Student: How does a binder grip a site where greasy side chains lie among charged ones and exposed backbone? That is the problem posed by this target, the putative Se/S carrier protein-like domain-containing protein from Bacillota.

The target sequence is: MKNYYCVLTFHNTHYALNTEKILKENHIPIKLMPVPRQVSSSCGIAAEFPCEDREMILKLCTEHHIEIDEIHKIQKQEKGNWFTKLMGTNS

The starting design, a 63-residue minibinder, is: PSFDEMVELFREFRRLDRDLFRRTFGDVDSEEELRRKAREWYESYFADNAARFLRSLIRLLRQ

Folding the sequences together gives this model.
């Protein structure tokens, strides 16, 4: 059982939507989400993804000329499990 | 945000892009399910960030 999840941040909302479309088309289970409280970002949209897909996501973003902001690994808290359930994540 | 505001944000997002809504929240087949999902987000300590997320997304989808 993993005690963490991975979050991708974006420089603006257009990058967030474009990334979601490209990764969905390439069958990576990315899910748009609010920026977690532990993360600072210039836009209010982030994306959760399986941490094992990090390298593929970076490759796809590079190939499509999408500049991402940062990738964060977020520790699941005991109360944080409800957050995962709300977003429908099965990790 | 108030609960009614959160429900309206969910409703507007779904109206603007049903497929993205489904990918984000799953299938929501009824008004009851929509309000239940909105209630879950409203009651989380994440409510302010959730409203900000929804408003940002709605603004972009309307363009």
């Amino acid at each position: 059982m993993k005690n963490y999840y991975c979050v991708l941040t974006f420089h603006n909302t257009h990058y967030a939507l474009n990334t979601e479309k490209i990764l969905k088309e390439n069958h990576i289970p990315i899910k748009l989400m609010p920026v977690p409280r532990q993360v600072s970002s210039s836009c209010g949209i982030a994306a959760e993804f399986p941490c094992e897909d990090r390298e593929m996501i970076l490759k796809l973003c590079t190939e499509h000329h999408i500049e991402i902001d940062e990738i964060h690994k977020i520790q699941k808290q005991e109360k944080g499990n409800w957050f995962t359930k709300l977003m429908g994540t099965n990790s | 945000p108030s609960f009614d505001e959160m429900v309206e944000l969910f409703r507007e997002f779904r109206r603007l892009d049903r497929d993205l809504f489904r990918r984000t929240f799953g299938d929501v087949d009824s008004e009851e399910e929509l309000r239940r999902k909105a209630r879950e987000w409203y009651e989380s300590y994440f409510a302010d960030n959730a409203a900000r997320f929804l408003r940002s997304l709605i603004r972009l989808l309307r363009q």

Tutor: In general, it must cover the nonpolar surface while offering partners to any polar groups it takes away from water. Every structure and binding outcome we discuss comes from computational prediction, not measurement.

Student: On binder helix 4, Asn49 hydrogen-bonds to the backbone of target Val35, Ala50 grazes target Pro34, and Ser56 rests on target Ile45. Is the N49D, A50P, S56E mutant a downgrade from our baseline, the starting design?

Tutor: No, it is predicted to be essentially a lateral move, so the baseline stays. Asp49 and Pro50 hold no lasting contact, but Glu56 meets target Thr13 and bonds to the backbone of target Gly44. Binder Phe46 and Asp48 also gain contacts with target Arg37. Gains may offset losses, though the swaps cannot be judged separately.

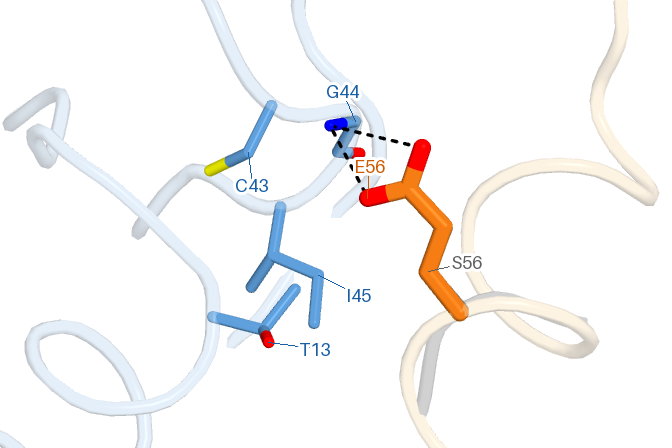
S56E near target Thr13, Gly44 and Ile45, with the old side chain gray, the new one orange and target residues blue. Each close-up shows one of several predicted models, with close polar atoms joined by dashes; the discussion ignores those that don't recur across predictions.

Student: Phe46, in a binder loop, leans on target Trp82. Is the binder improved by F46N?

Tutor: It appears not; predicted binding hardly changes, and the swap is not kept. Asn46 lies against target Arg37, while binder Tyr45 gains target Pro34 and binder Trp41 loses target Leu86. That looks like an even trade.

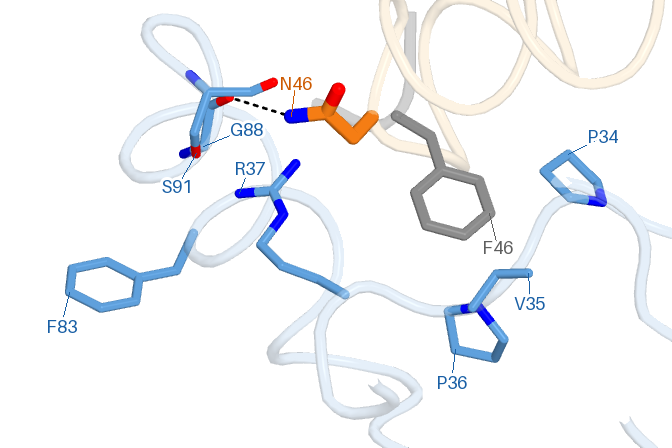
F46N beside target Pro34, Val35, Pro36 and Arg37.

Student: Arg23, on binder helix 2, forms a salt bridge with target Glu20 and lies against target Lys24 despite their like charges. Would you expect R23Q to destabilise the complex?

Tutor: Yes, the complex is likely destabilised severely. The mutant cannot be placed on the target with any confidence. Neutral glutamine removes the repulsion but also the salt bridge, which suggests that the bridge matters more.

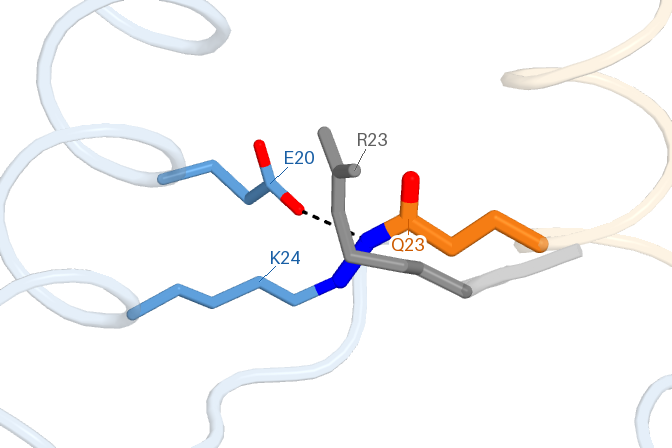
R23Q with target Glu20 and Lys24.

Student: Take the same arginine, next to target Glu20 and Lys24. What is the impact of R23G on binding strength?

Tutor: Predicted binding strength falls sharply, again with no reliable bound arrangement. Glycine may loosen the helix, but the simplest reading of both swaps is that they remove a long, positive side chain able to reach target Glu20.

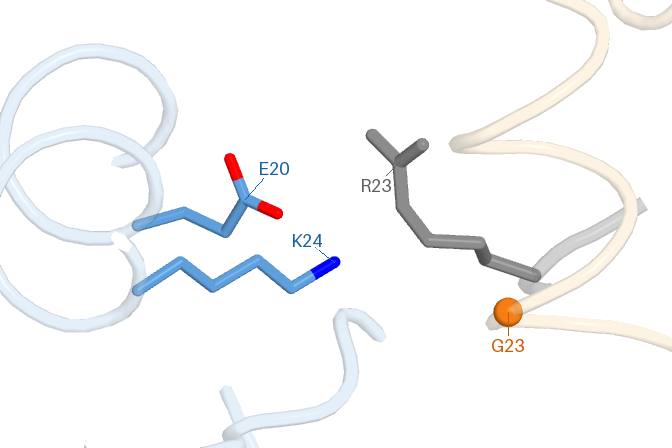
R23G with target Glu20 and Lys24.

Student: Phe53, on binder helix 4, nestles among target Leu32, Met33, Pro34 and Ile45. Does F53W make the association less stable?

Tutor: Yes, it is predicted to become far less stable, and no trustworthy binding mode emerges. Tryptophan is also aromatic, but its larger double ring probably fits this hydrophobic patch poorly.

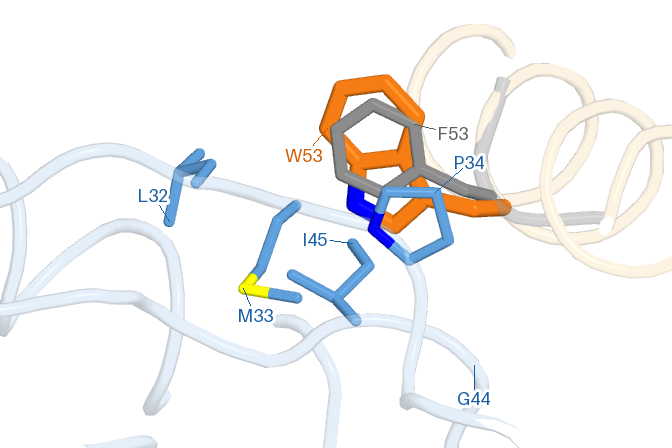
F53W, laid onto the earlier design's pose, among target Leu32, Met33, Pro34 and Ile45.

Student: Asp27 sits in a binder loop with no consistent target contact. Were the binder to carry D27E, how would it fare?

Tutor: Likely better than the baseline, so this mutant takes its place. Glu27 makes no lasting contact either, although binder Trp41 now touches target Trp82. The contacts do not really explain the gain.

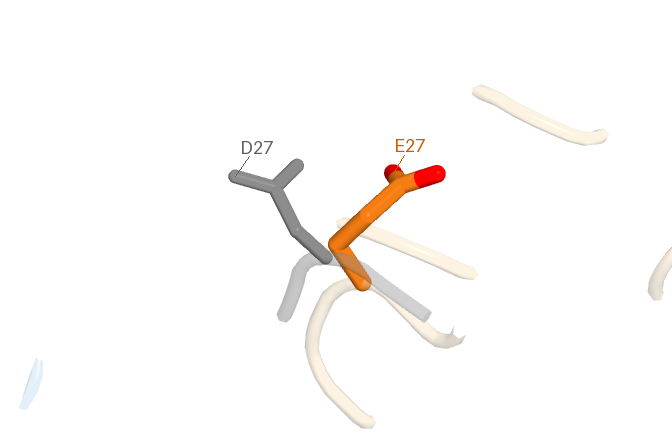
D27E, with no target residue near enough to be drawn.

Student: Back to binder Phe53 and its patch of target Leu32, Met33, Pro34 and Ile45. Should F53I be considered a downgrade from the new baseline?

Tutor: Yes, a large predicted downgrade. The binder sits differently, and Ile53 reaches only target Leu32. Being hydrophobic seems insufficient, since a smaller, branched side chain probably cannot span the surface that the flat ring covers.

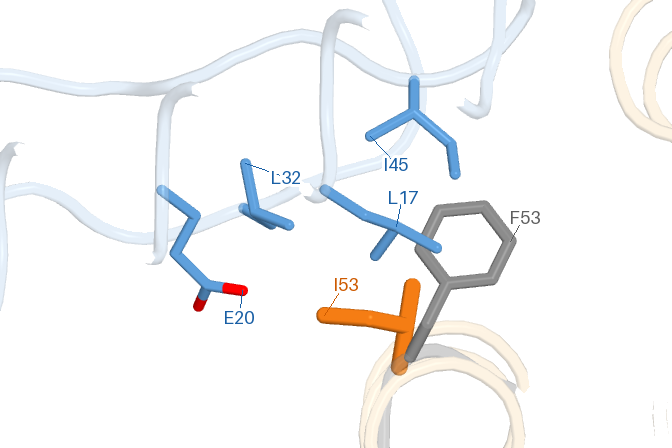
F53I, with the old binder laid onto the new pose, near target Leu17, Glu20, Leu32 and Ile45.

Student: Binder Asn49 still bonds to the backbone of target Val35. Is the binder improved by N49S?

Tutor: It appears not; predicted binding worsens. Ser49 only brushes target Pro34 and Val35. Binder Tyr45 also lets go of target Arg37, and binder Trp41 of target Met87. Serine is probably too short to make the hydrogen bond, which may help seat the neighbouring loop.

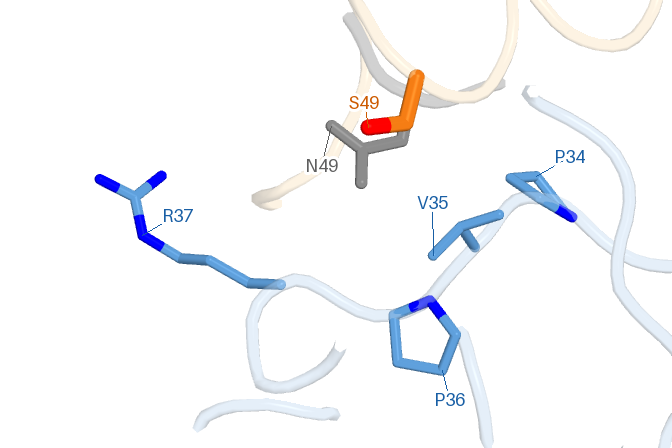
N49S beside target Pro34, Val35, Pro36 and Arg37.

Student: Would you expect F53D, replacing the binder's ring on target Leu32, Met33, Pro34 and Ile45, to destabilise the complex?

Tutor: Yes, it is likely destabilised greatly, and where the binder would sit becomes uncertain. Aspartate gives up the ring's surface, and burying its charge against nonpolar groups would presumably be costly.

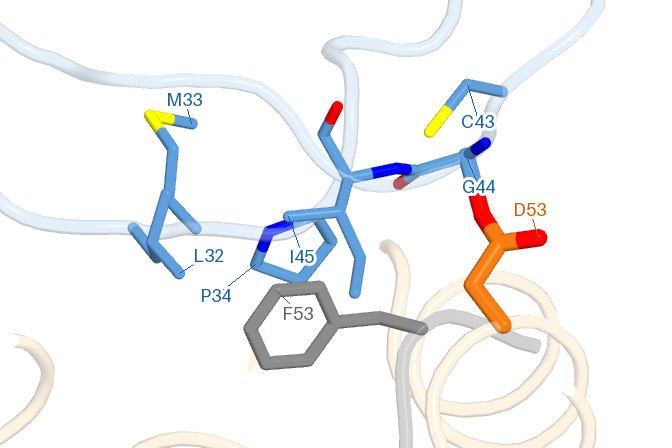
F53D among target Leu32, Met33, Pro34 and Ile45.

Student: Trp41, on binder helix 3, touches target Pro34, Trp82, Leu86 and Met87. What does W41V do to binding strength?

Tutor: Computed binding strength decreases. Val41 keeps only target Leu86. Binder Tyr45 and Phe46 lose contacts with target Arg37, and binder Arg52 leaves target Gly44. Valine may be too short to reach target Pro34, and its branching suits helices poorly.

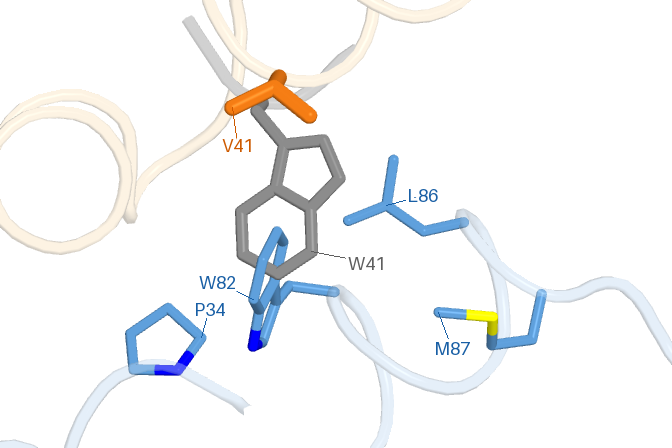
W41V with target Pro34, Trp82, Leu86 and Met87.

Student: Starting from the same tryptophan and the same contacts, does W41M make the association less stable?

Tutor: No, the modelled association becomes more stable, and W41M joins D27E in the baseline. Met41 touches just target Pro34. The nearby backbone hydrogen bonds to target Arg37 rearrange, bringing in binder Glu43 and Ser44, while binder Tyr45 gains target Met33. A flexible, unbranched side chain may preserve the proline contact while letting the loop settle. Tryptophan's other contacts appear dispensable.

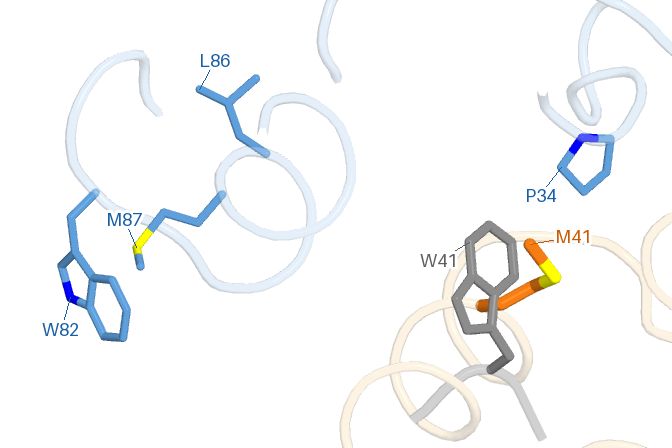
W41M with target Pro34, Trp82, Leu86 and Met87.

Student: Leu60, on binder helix 4, lies against target Thr13, His14 and Leu17. How would a binder carrying L60V fare?

Tutor: Likely on par with the baseline, which keeps its leucine. Val60 touches the same residues, though binder Ser44 and Tyr45 lose backbone bonds to target Arg37. This spot seems to tolerate a smaller hydrophobic group.

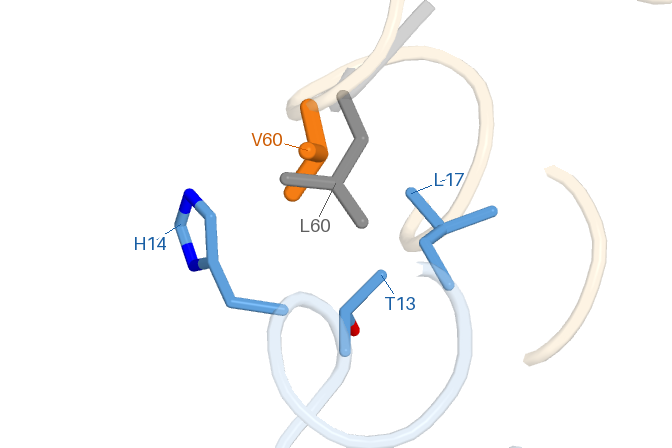
L60V against target Thr13, His14 and Leu17.

Student: N49E replaces the binder asparagine that bonds to the backbone of target Val35. Does it count as a downgrade?

Tutor: Yes, a downgrade is predicted. Glu49 gains a salt bridge with target Arg37, but the bond to target Val35 goes, as do those from binder Glu43 and Ser44 to that arginine. Glutamate cannot donate a hydrogen bond as asparagine does, and the charge pair apparently fails to compensate. In the earlier mutant containing N49D, the accompanying swaps may have masked a similar loss.

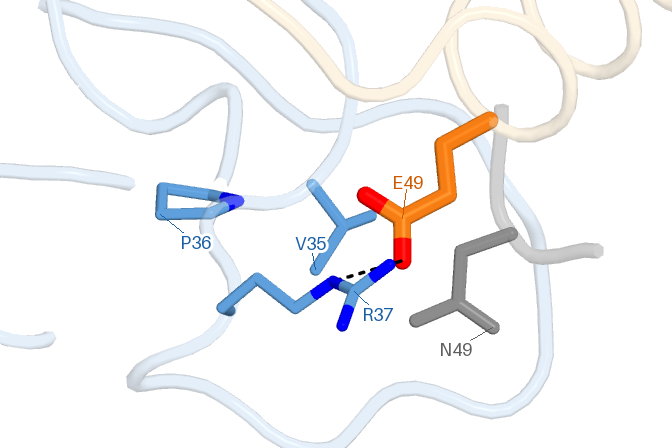
N49E beside target Val35, Pro36 and Arg37.

Student: Binder Tyr45 now touches target Met33, Pro34 and Pro36, and its backbone bonds to target Arg37. Binder Phe46 leans on that arginine, and binder Arg52, on helix 4, on target Gly44. Is the binder improved by Y45G, F46N and R52K together?

Tutor: It appears so; predicted binding improves, and all three enter the baseline. Gly45 keeps the backbone bond to target Arg37, although binder Glu43 and Ser44 lose theirs. Asn46 touches the arginine and adds a bond to the backbone of target Val35, while Lys52 stays on target Gly44. Glycine may let the loop bend to position the asparagine. Still, no one swap can take the credit, and F46N alone makes little difference in the starting design.

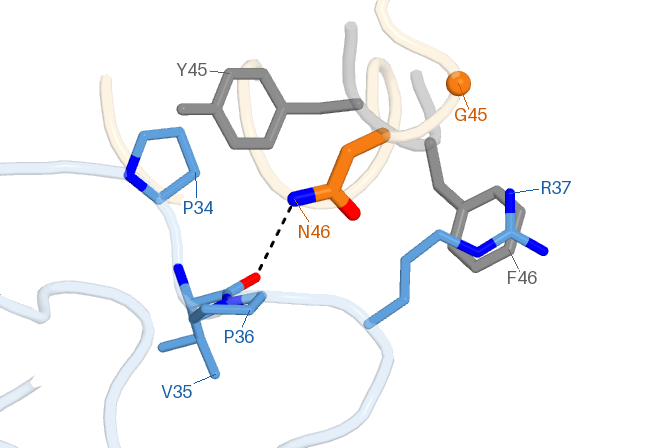
Y45G and F46N, with the old binder laid onto the new pose, beside target Pro34, Val35, Pro36 and Arg37.

Student: Glu40, on binder helix 3, skims target Asn90 and Ser91. Binder Phe53 covers its hydrophobic patch, and binder Leu60 meets target Thr13, His14 and Leu17. Would you expect E40Q, F53W and L60M to destabilise the complex?

Tutor: Yes, it is likely destabilised by a wide margin. Gln40 meets target Leu86, Met60 keeps leucine's partners, and Trp53 adds target Phe83 and a bond to the backbone of target Met33. But the binder shifts, pulling its Met41 off target Pro34 and breaking the hydrogen bonds of its Gly45 and Asn46. Tryptophan is the main suspect, given its result alone, though the other swaps may contribute.

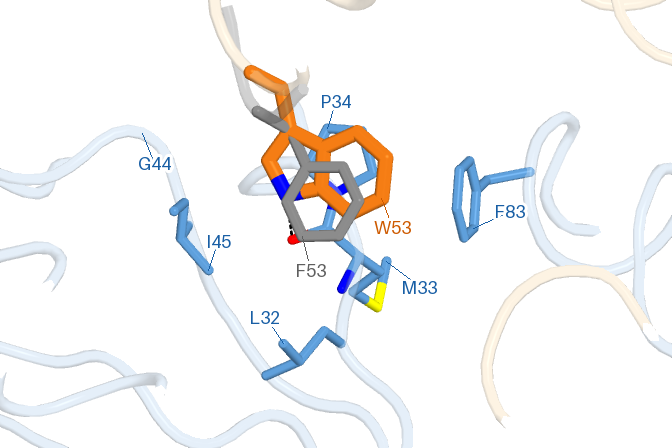
F53W among target Leu32, Met33, Pro34, Ile45 and Phe83.

Student: Glu43, on binder helix 3, now has no stable target contact. On helix 4, Leu57 touches target Ile45 and Leu61 just reaches target Leu17. What is the impact of E43D, L57I and L61Y on binding strength?

Tutor: It is expected to decrease, so the baseline stands. Asp43 remains unengaged, Ile57 keeps target Ile45, Tyr61 settles on target Leu17, and binder Ser44 gains target Trp82. These contacts do not explain the decline. Aspartate and isoleucine favor helices less than the residues they replace, which might matter.

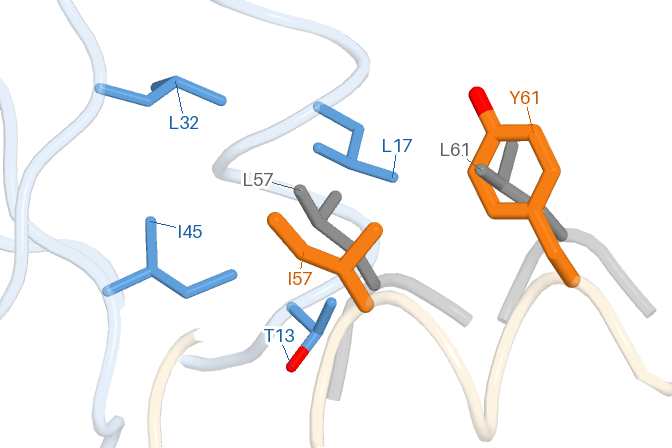
L57I and L61Y near target Thr13, Leu17, Leu32 and Ile45.

Student: Which design ranks highest overall?

Tutor: The one carrying D27E, W41M, Y45G, F46N and R52K. It is predicted to bind far better than the start, with a confidently modelled interface.

Its sequence is: PSFDEMVELFREFRRLDRDLFRRTFGEVDSEEELRRKAREMYESGNADNAAKFLRSLIRLLRQ

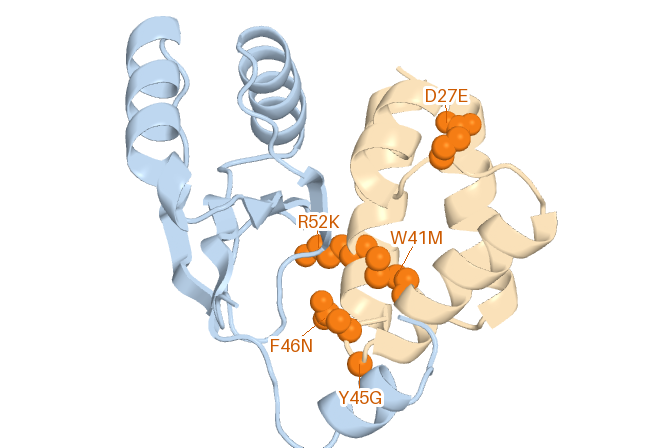
The whole final complex, with the target pale blue, the binder pale orange and side chains that differ from the start as orange spheres.

Student: So what does this target want from a binder?

Tutor: The predictions favor two anchors: binder Arg23, paired with target Glu20, and binder Phe53, spread over target Leu32, Met33, Pro34 and Ile45. They strongly disfavor glutamine or glycine at the first, and a larger, branched or charged residue at the second.

Along target Pro34 to Arg37, they favor reach and hydrogen bonding over bulk. That means methionine at binder position 41, ahead of tryptophan and then valine, and asparagine at 49 rather than serine or glutamate. Binder Gly45 and Asn46 are favored as a set with Lys52, and Glu27 for reasons that remain unclear.

Binder Leu20, Leu57 and Leu60 complete the nonpolar face, with valine tolerated at 60. Avoid adding a salt bridge or extra packing where it costs the hydrogen bonds to target Val35 and Arg37.